Q: What surface does this antibody Fv cover on its target, a carboxypeptidase regulatory-like domain-containing protein from Pirellulaceae?

Target: MKTVIPSWIVPALLLLGLTGCGSGNSGTVSGTLTVDGEPSGGYFVYFEPTDGNAEAVGGAVADGSYSLTYGRGSTQIPVGEYRVYVTPTDLIDNVPMPKVKVEADYLNRDKTTLVKKVEAGTNVIDLEIPSRKGK

Starting design: VH: QVQLVQSGSELKKPGASVKVSCKASGYTFTDSTMNWVRQAPGQGLEWMGWIKIEHRFRTYAQGFTGRFVFSLDTSVSTAYLQISSLKAEDTAVYYCARSTKIKISERSYTYIMDVWGQGTTVTVSS VL: DIQMTQSPSTLSASVGDRVTITCRASQSISTYLAWYQQKPGKAPKLLIYKASTLQSGVPSRFSGSGSGTEFTLTISSLQPDDFATYYCQQNLDGIYTFGQGTKLEIK

A model of the two together, with the target as the first chain:
């Protein structure tokens, strides 16, 4: 047993480790929202931890894409399992309502069946949600 | 009657922590947003951020993303501001203020901070 | 962040005067502006929202106007109870910003 690492590689390994090791308890999350396969806007996505911790994270959907933040300016989302739901965004004036309504359970924190796992590093999590039937 | 009642004044040493409470009554706590606003002695109002209570989703203003934590206990309709590693410059009055959504038109809303707590003075000195 | 600049910083006036306080935004905020009154040792009180809508219970001598980047608060006939500090606040994008305040003092 022996570890042979050239001295000039060790600094490079430490620098490379910073890109991955610094997120051992957290990761970034981005992805798409599609409703019946079509990109959707006008929603806000919430990820709520399933482990009873009350601090949710979220992000607005722009042109069918979203990114999560944890507190203002942080993209490092704690590792864990999350319930996922959406709401029509209402944070600013003149935001168009979503053209297609999602099935009601996915608007509800307690009824959503979407569960996603956030791991350390980069997470791309695409969300496919069925539309609400018109009648 | 809508009311926000905050905890009493605190005298702390640098490095300590403080937890300010804001108890709501007279409305449905989870239907609103709770803001925190700081006012240092002789200074203006400074918005620290809000928590959207129903979603447990927090937004912190720039400069408040570190030692400041918003939390809730919905069973007693209470919001909390916790400040850790207190510094002398944290000396201020801290207000909670609820904001509510007011419909302006079919697709337009605004938020107003219509009800304020009485303020909690936190003093940090050696 | 959207910066809000109030002028003047201090205003001296007499009972009965008409006073005007100005607030300027660093970018357009449409009409998403509120005005608050604060007396020493008291919490702020909402006066006006959406630039010109008077909050319930606020005397009609208070009025607000403006849109885009320039806004005014006017008190048509100043009363003793009106000597206070006044703040504008923008609420366009879920990030709120106060002006630095205008202290209205008795002359």
């Amino acid at each position: 047993m022996k570890t042979v690492i050239p001295s000039w590689i060790v600094p490079a390994l430490l620098l490379l480790g910073l890109t991955g090791c610094g997120s051992g308890n957290s990761g970034t999350v981005s992805g798409t929202l599609t409703v019946d396969g079509e990109p959707s806007g006008g929603y806000f996505v919430y990820f709520e931890p399933t482990d009873g911790n009350a601090e949710a994270v979220g992000g607005a959907v722009a042109d069918g894409s979203y990114s999560l933040t944890y507190g203002r300016g942080s993209t490092q989302i704690p590792v864990g399992e999350y319930r996922v739901y959406v709401t029509p965004t209402d944070l600013i004036d003149n935001v168009p309502m979503p053209k297609v309504k999602v099935e009601a359970d996915y608007l509800n924190r307690d009824k959503t069946t979407l569960v996603k796992k956030v791991e350390a590093g980069t997470n791309v999590i695409d969300l496919e949600i069925p539309s609400r039937k018109g009648k | 009657q809508v009311q926000l009642v905050q905890s009493g004044s605190e005298l702390k040493k640098p490095g300590a922590s403080v937890k300010v409470s804001c108890k709501a009554s007279g409305y449905t706590f989870t239907d609103s947003t709770m803001n925190w606003v700081r006012q240092a002695p002789g200074q203006g109002l400074e918005w620290m951020g809000w928590i959207k209570i129903e979603h447990r989703f927090r937004t912190y203003a720039q400069g408040f993303t570190g030692r400041f934590v918003f939390s809730l206990d919905t069973s007693v309709s209470t919001a909390y501001l916790q400040i850790s590693s207190l510094k002398a410059e944290d000396t201020a009055v801290y207000y909670c203020a609820r904001s509510t959504k007011i419909k302006i038109s079919e697709r337009s809303y605004t938020y107003i901070m219509d009800v304020w707590g009485q303020g909690t003075t936190v003093t940090v000195s050696s | 962040d959207i910066q809000m600049t109030q002028s003047p910083s201090t205003l001296s006036a007499s009972v009965g005067d008409r006073v005007t306080i100005t607030c300027r935004a660093s970018q357009s905020i449409s009409t998403y502006l509120a005005w608050y009154q604060q007396k020493p040792g008291k919490a702020p009180k909402l006066l006006i929202y959406k630039a010109s809508t008077l909050q319930s219970g606020v005397p009609s001598r208070f009025s607000g106007s403006g849109s885009g980047t320039e806004f005014t608060l006017t008190i048509s006939s100043l009363q003793p109870d009106d000597f206070a500090t006044y703040y504008c606040q923008q609420n366009l994008d879920g990030i709120y910003t106060f002006g630095q305040g205008t202290k209205l003092e008795i002359k």

A: It covers a patch of strands, including F44, Y46, V57, G58 and Y85, and the loops around G71 and R72 and from D90 to D93. Binder residues carry VH or VL, numbered sequentially along each chain; unlabelled residues are the target's. All structures and outcomes here come from computation, with nothing measured in an assay.

Q: The first candidate is VH Y111R/VL Y32D. VH Y111, in CDR-H3, hydrogen-bonds to the D90 backbone, and VL Y32, in CDR-L1, rests against D93. How does it stack up against the starting design?

A: Ahead of it in predicted binding, so it becomes the incumbent. VH R111 forms a salt bridge with D93 and a hydrogen bond to the L91 backbone, while VL D32 only grazes N94. The pose shifts: the VH framework gains backbone hydrogen bonds to R72, and the salt bridges from VH R56 to E48 and VL D1 to R72 disappear. Arginine plausibly suits this acidic loop, but neither mutation can be credited separately.

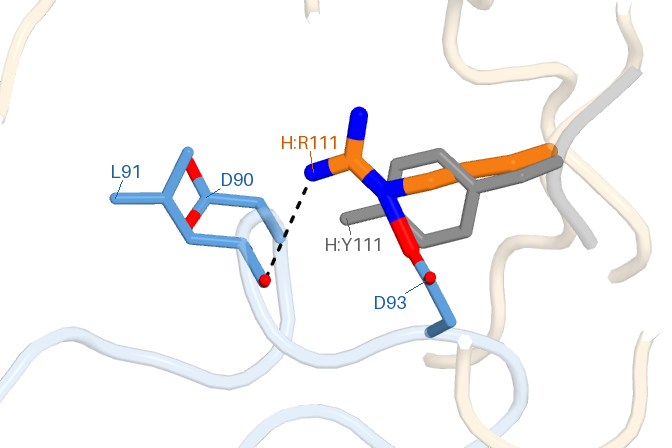
VH Y111R near target D90, L91 and D93, with the old binder laid onto the new pose; close-ups show the old side chain gray, the new one orange and the target blue. The close-ups each come from a single predicted structure, whose polar contacts are dashed; some don't hold up in repeat predictions, and the text doesn't count them.

Q: Give me a call on VH F57V/VH R107Y/VL G94L: keep, cut or indifferent? VH F57, in CDR-H2, lies against F44, Y46, A56, V57, G58 and Y70. VH R107 brushes the loop around M97, and VL G94 has no consistent contact.

A: Cut; predicted binding worsens sharply, and no reliable pose emerges. Valine probably cannot cover the broad hydrophobic patch under the phenyl ring, though the other mutations may contribute.

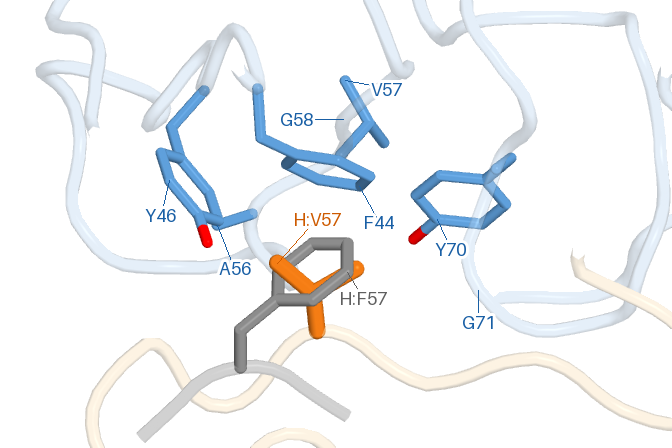
VH F57V with target F44, Y46, A56, V57, G58, Y70 and G71.

Q: VH H55, in CDR-H2, sits against Y46 and hydrogen-bonds to Y85 and, through backbone, to R109. VH T110, in CDR-H3, makes no lasting contact. Is VH H55P/VH T110Y expected to be affinity-enhancing or affinity-reducing?

A: Expected to be strongly reducing, so the incumbent stays. The complex cannot be modelled with confidence. Proline lacks histidine's hydrogen-bonding groups, which may matter in this background, but the pair leaves the cause open.

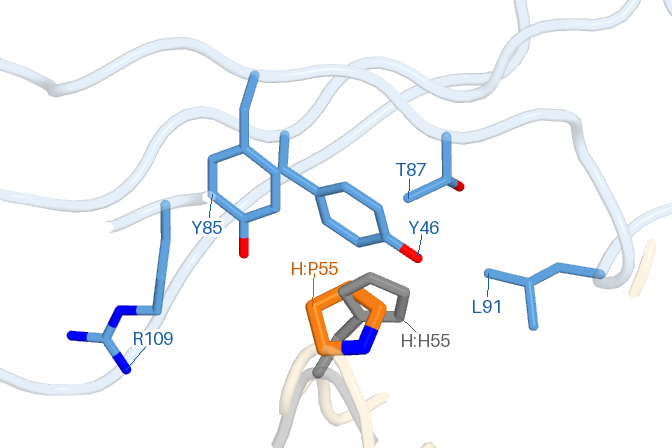
VH H55P with target Y46, Y85, T87, L91 and R109.

Q: VH K101, in CDR-H3, leans on D90, while VL L92, in CDR-L3, has no regular partner. Would VH K101D/VL L92R hurt how the binder sticks?

A: No, the prediction is for no real effect, and the incumbent stays. VH D101 only skims D90 and L91, VL R92 finds no partner, and VH R111 loses its salt bridge with D93. An acid beside D90 might seem costly, and the contacts don't explain why it is tolerated.

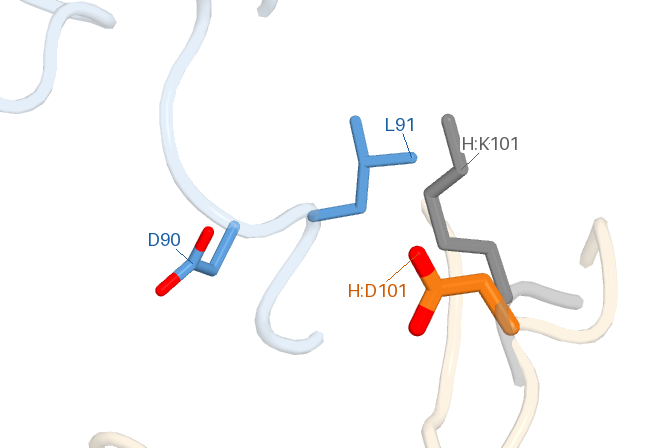
VH K101D with target D90 and L91.

Q: I need a short answer on VH H55P alone, replacing the histidine that touches Y46, Y85 and R109. What is the expected effect?

A: Expected to diminish binding greatly, with no dependable pose, so it is dropped. Here proline is enough to do the damage, perhaps because this version of the interface relies on the histidine's hydrogen bonds.

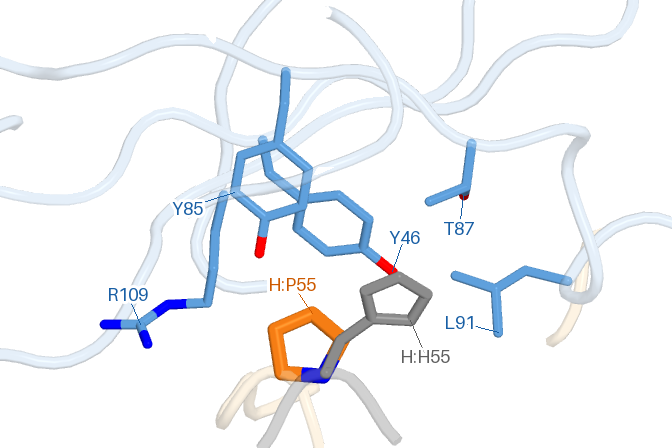
The single mutation VH H55P with target Y46, Y85, T87, L91 and R109.

Q: What is your verdict on VH H55V/VH F57A/VL D93L: a help, a hindrance or neither? Both VH residues lie on the strand patch around Y46, and VL D93, in CDR-L3, has a backbone hydrogen bond with Y70.

A: A major hindrance in the prediction, and it is discarded without a credible pose. Removing both rings likely leaves the strand patch poorly covered, although the VL mutation cannot be cleared of blame.

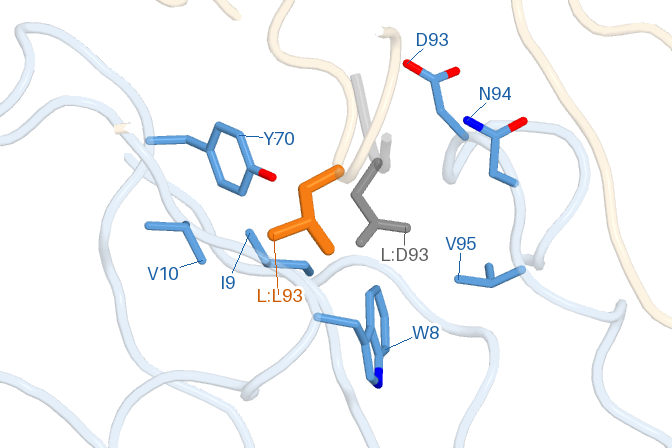
VL D93L, with the variant laid onto the earlier design's pose, near target W8, I9, V10, Y70, D93, N94 and V95.

Q: Next is VH H55P/VH T110Y/VL D32Y. VH H55 still meets Y46, Y85 and R109, VH T110 has no steady partner, and VL D32 just reaches N94. How does it compare with the incumbent?

A: Ahead of it in modelled binding, and all three mutations carry forward. The restored VL Y32 lies against D93 and N94 and hydrogen-bonds to the D93 backbone. VH P55 nestles against Y46, Y85 and T87, and VH Y110 lightly touches D93. Elsewhere, VH R107 settles onto M97 and VL L92 onto N94, while VH R56 leaves the like-charged R109 and VH R58 loses its packing on E55.

The same VH pair fared far worse with VL D32, so the tyrosine makes the difference in this background. It may anchor the loop well enough for proline's packing to stand in for histidine's hydrogen bonds.

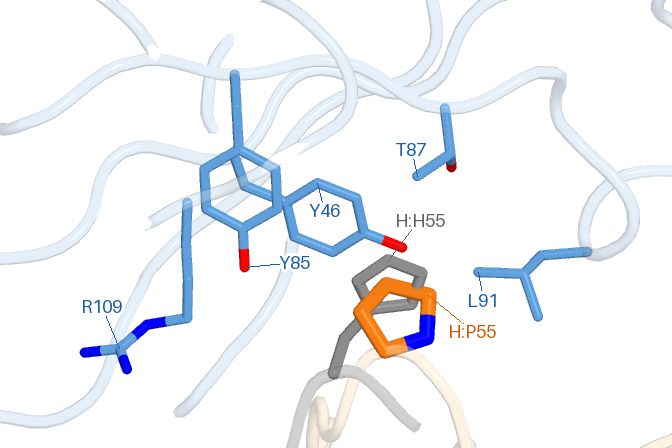
VH H55P, as part of the triple mutation, with target Y46, Y85, T87, L91 and R109.

Q: Keep, cut or indifferent on VH R58Y/VL Y32H? VH R58, in CDR-H2, has only glancing contact with E55 and G71, and VL Y32 meets D93 and N94 as just described.

A: Cut; computed binding falls steeply, and the pose becomes uncertain. Histidine is shorter than tyrosine and may fail to reproduce its packing and hydrogen bond, but VH R58Y could also be responsible.

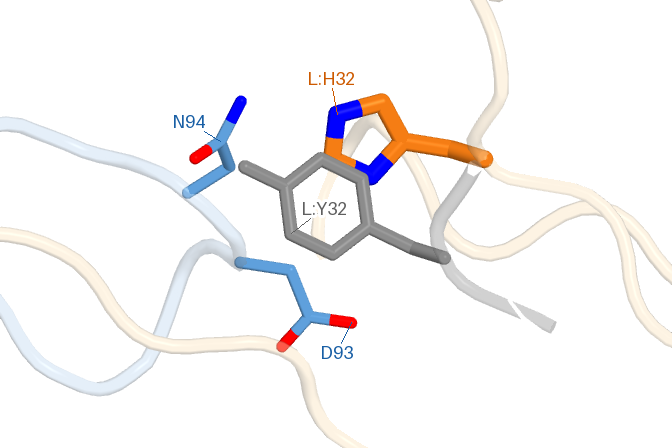
VL Y32H with target D93 and N94.

Q: VH Y109, in CDR-H3, rests on M97, and VL D93 has its backbone hydrogen bond with Y70. Should VH Y109T/VL D93N enhance or reduce affinity?

A: It is expected to reduce it greatly, leaving no trustworthy pose, so the incumbent holds. Threonine offers methionine much less surface than an aromatic ring does. Asparagine could in principle keep a backbone bond, yet the two effects cannot be separated.

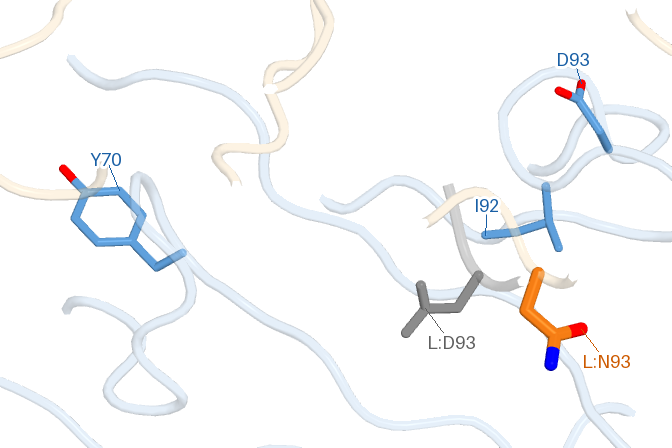
VL D93N with target Y70, I92 and D93.

Q: In the incumbent, VH R111 lies against D90 and D93, makes backbone hydrogen bonds with both and forms a salt bridge with D90. Would VH R111W hurt?

A: Yes, it is predicted to hurt badly, and it is rejected with no convincing pose. Tryptophan gives up the positive charge and brings a wide, rigid ring to an acidic loop. The starting tyrosine was accommodated here, so bulk may matter as well as charge.

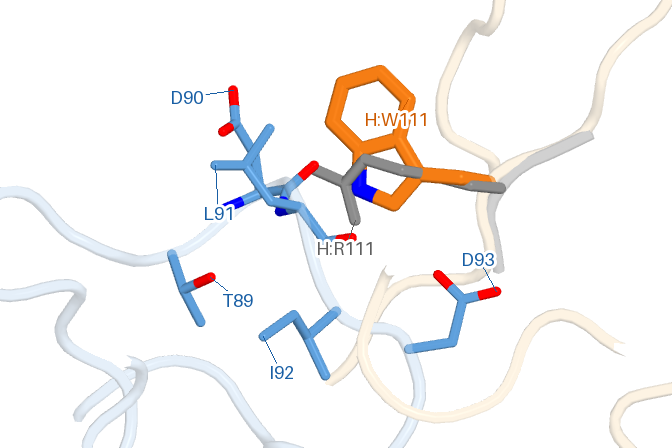
VH R111W, with the variant laid onto the earlier design's pose, near target T89, D90, L91, I92 and D93.

Q: Briefly, what is the expected effect of VH F57N/VL G94F? VH F57 covers the patch around F44 and Y46, and VL G94, in CDR-L3, grazes L91 and I92.

A: Expected to diminish binding severely; no pose is well supported, and neither mutation is kept. Polar asparagine seems a poor match for that patch, and a ring in place of glycine may crowd the loop or strain CDR-L3.

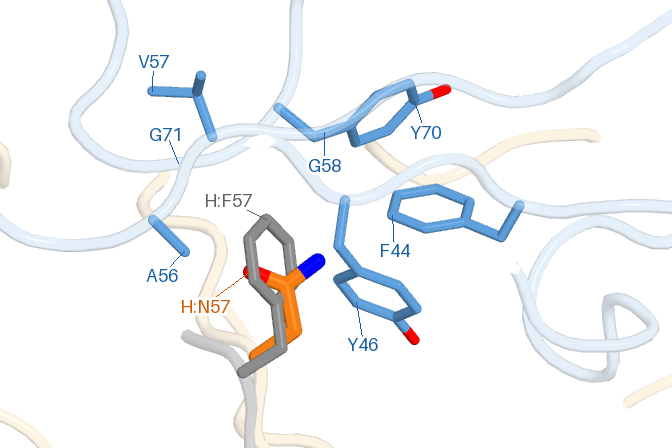
VH F57N, with the variant laid onto the earlier design's pose, near target F44, Y46, A56, V57, G58, Y70 and G71.

Q: And VH F57P alone, replacing the ring that spans F44, Y46, A56, V57, G58 and Y70: help, hindrance or neither?

A: A large predicted hindrance, without a reliable pose, so phenylalanine stays. Proline may distort the backbone, but every candidate with a smaller residue here fares similarly, which suggests that the ring's coverage matters.

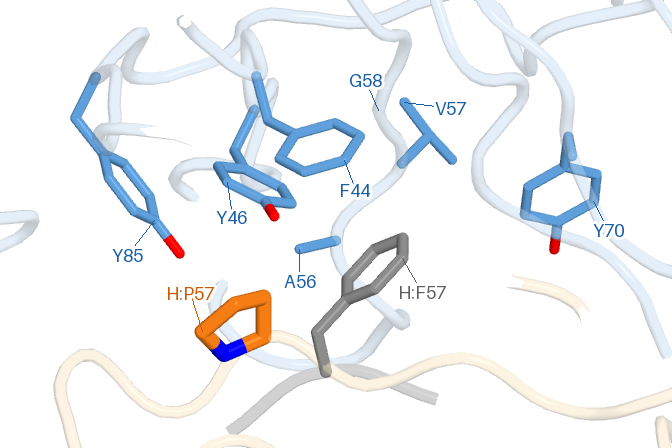
VH F57P with target F44, Y46, A56, V57, G58, Y70 and Y85.

Q: VH S108, in CDR-H3, has no persistent target contact in the incumbent. Where does VH S108Q stand against it?

A: Ahead in predicted binding, making it the new incumbent. VH Q108 hydrogen-bonds to the D93 backbone. The longer side chain probably bridges a gap that serine cannot in this pose, and as a lone mutation it earns the credit.

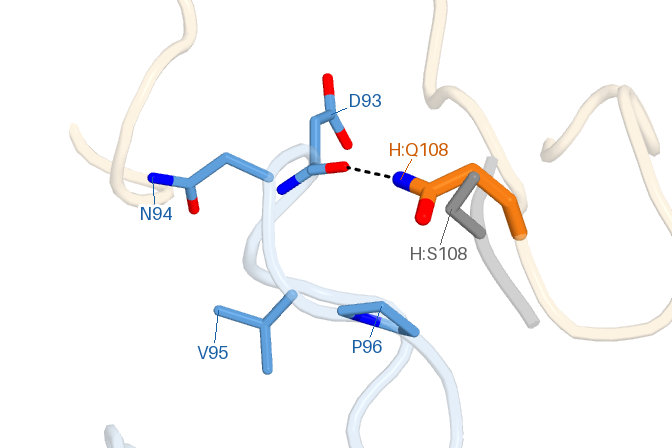
VH S108Q with target D93, N94, V95 and P96.

Q: What is your call on VH R107G/VH Y109L/VL L92Y? VH R107 hydrogen-bonds to the M97 backbone and lies against M97 and the like-charged K99. VH Y109 also rests on M97, and VL L92 on N94.

A: Cut; modelled binding is far worse. VH G107 hardly reaches M97, and VH L109 only brushes D93 and M97. VL Y92 adds a hydrogen bond to N94 and VH R58 gains a salt bridge with E55, but VH F57 loses A56 and Y70, and VH T59 loses its hydrogen bond to the G71 backbone. A looser hold on M97 plausibly outweighs the gains, though no mutation is isolated.

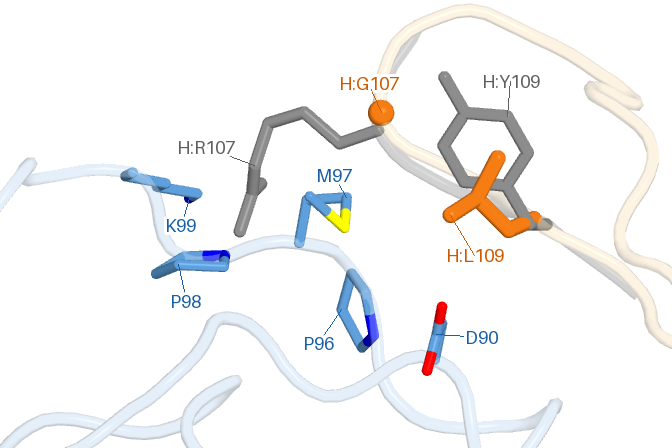
VH R107G/VH Y109L with target D90, P96, M97, P98 and K99.

Q: Which design comes out best overall?

A: The one carrying VH H55P/S108Q/T110Y/Y111R, with VL back at its starting sequence. Its predicted binding is far better than the start's, and its interface is modelled with confidence.

Final design: VH: QVQLVQSGSELKKPGASVKVSCKASGYTFTDSTMNWVRQAPGQGLEWMGWIKIEPRFRTYAQGFTGRFVFSLDTSVSTAYLQISSLKAEDTAVYYCARSTKIKISERQYYRIMDVWGQGTTVTVSS VL: DIQMTQSPSTLSASVGDRVTITCRASQSISTYLAWYQQKPGKAPKLLIYKASTLQSGVPSRFSGSGSGTEFTLTISSLQPDDFATYYCQQNLDGIYTFGQGTKLEIK

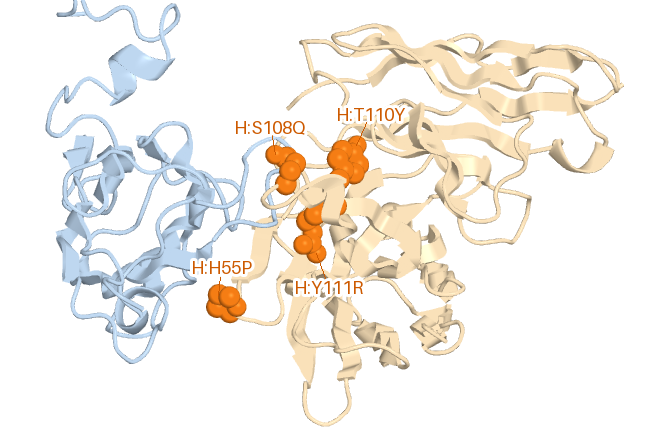
The whole final complex, with the target pale blue, the binder pale orange and side chains that differ from the start as orange spheres.

Q: What does this target want from a binder?

A: The predictions favor an aromatic ring at VH 57 over the F44 and Y46 patch, and a firm hold on the loop from D90 to N94: arginine at VH 111 for its acids, glutamine at VH 108 to reach the D93 backbone, and tyrosine at VL 32 against D93 and N94. They also favor keeping the large VH R107 and VH Y109 on M97, though that evidence comes from combined mutations. In the final model, VH W50 and VH K52 support the loop at L91 and D90, while VH T59 and the nearby framework hold G71 and R72.

The predictions argue against smaller residues at VH 57, tryptophan at VH 111, and proline at VH 55 paired with aspartate at VL 32. That proline fits when VH Y110 and VL Y32 accompany it, so a mutation is best judged together with the rest of the interface.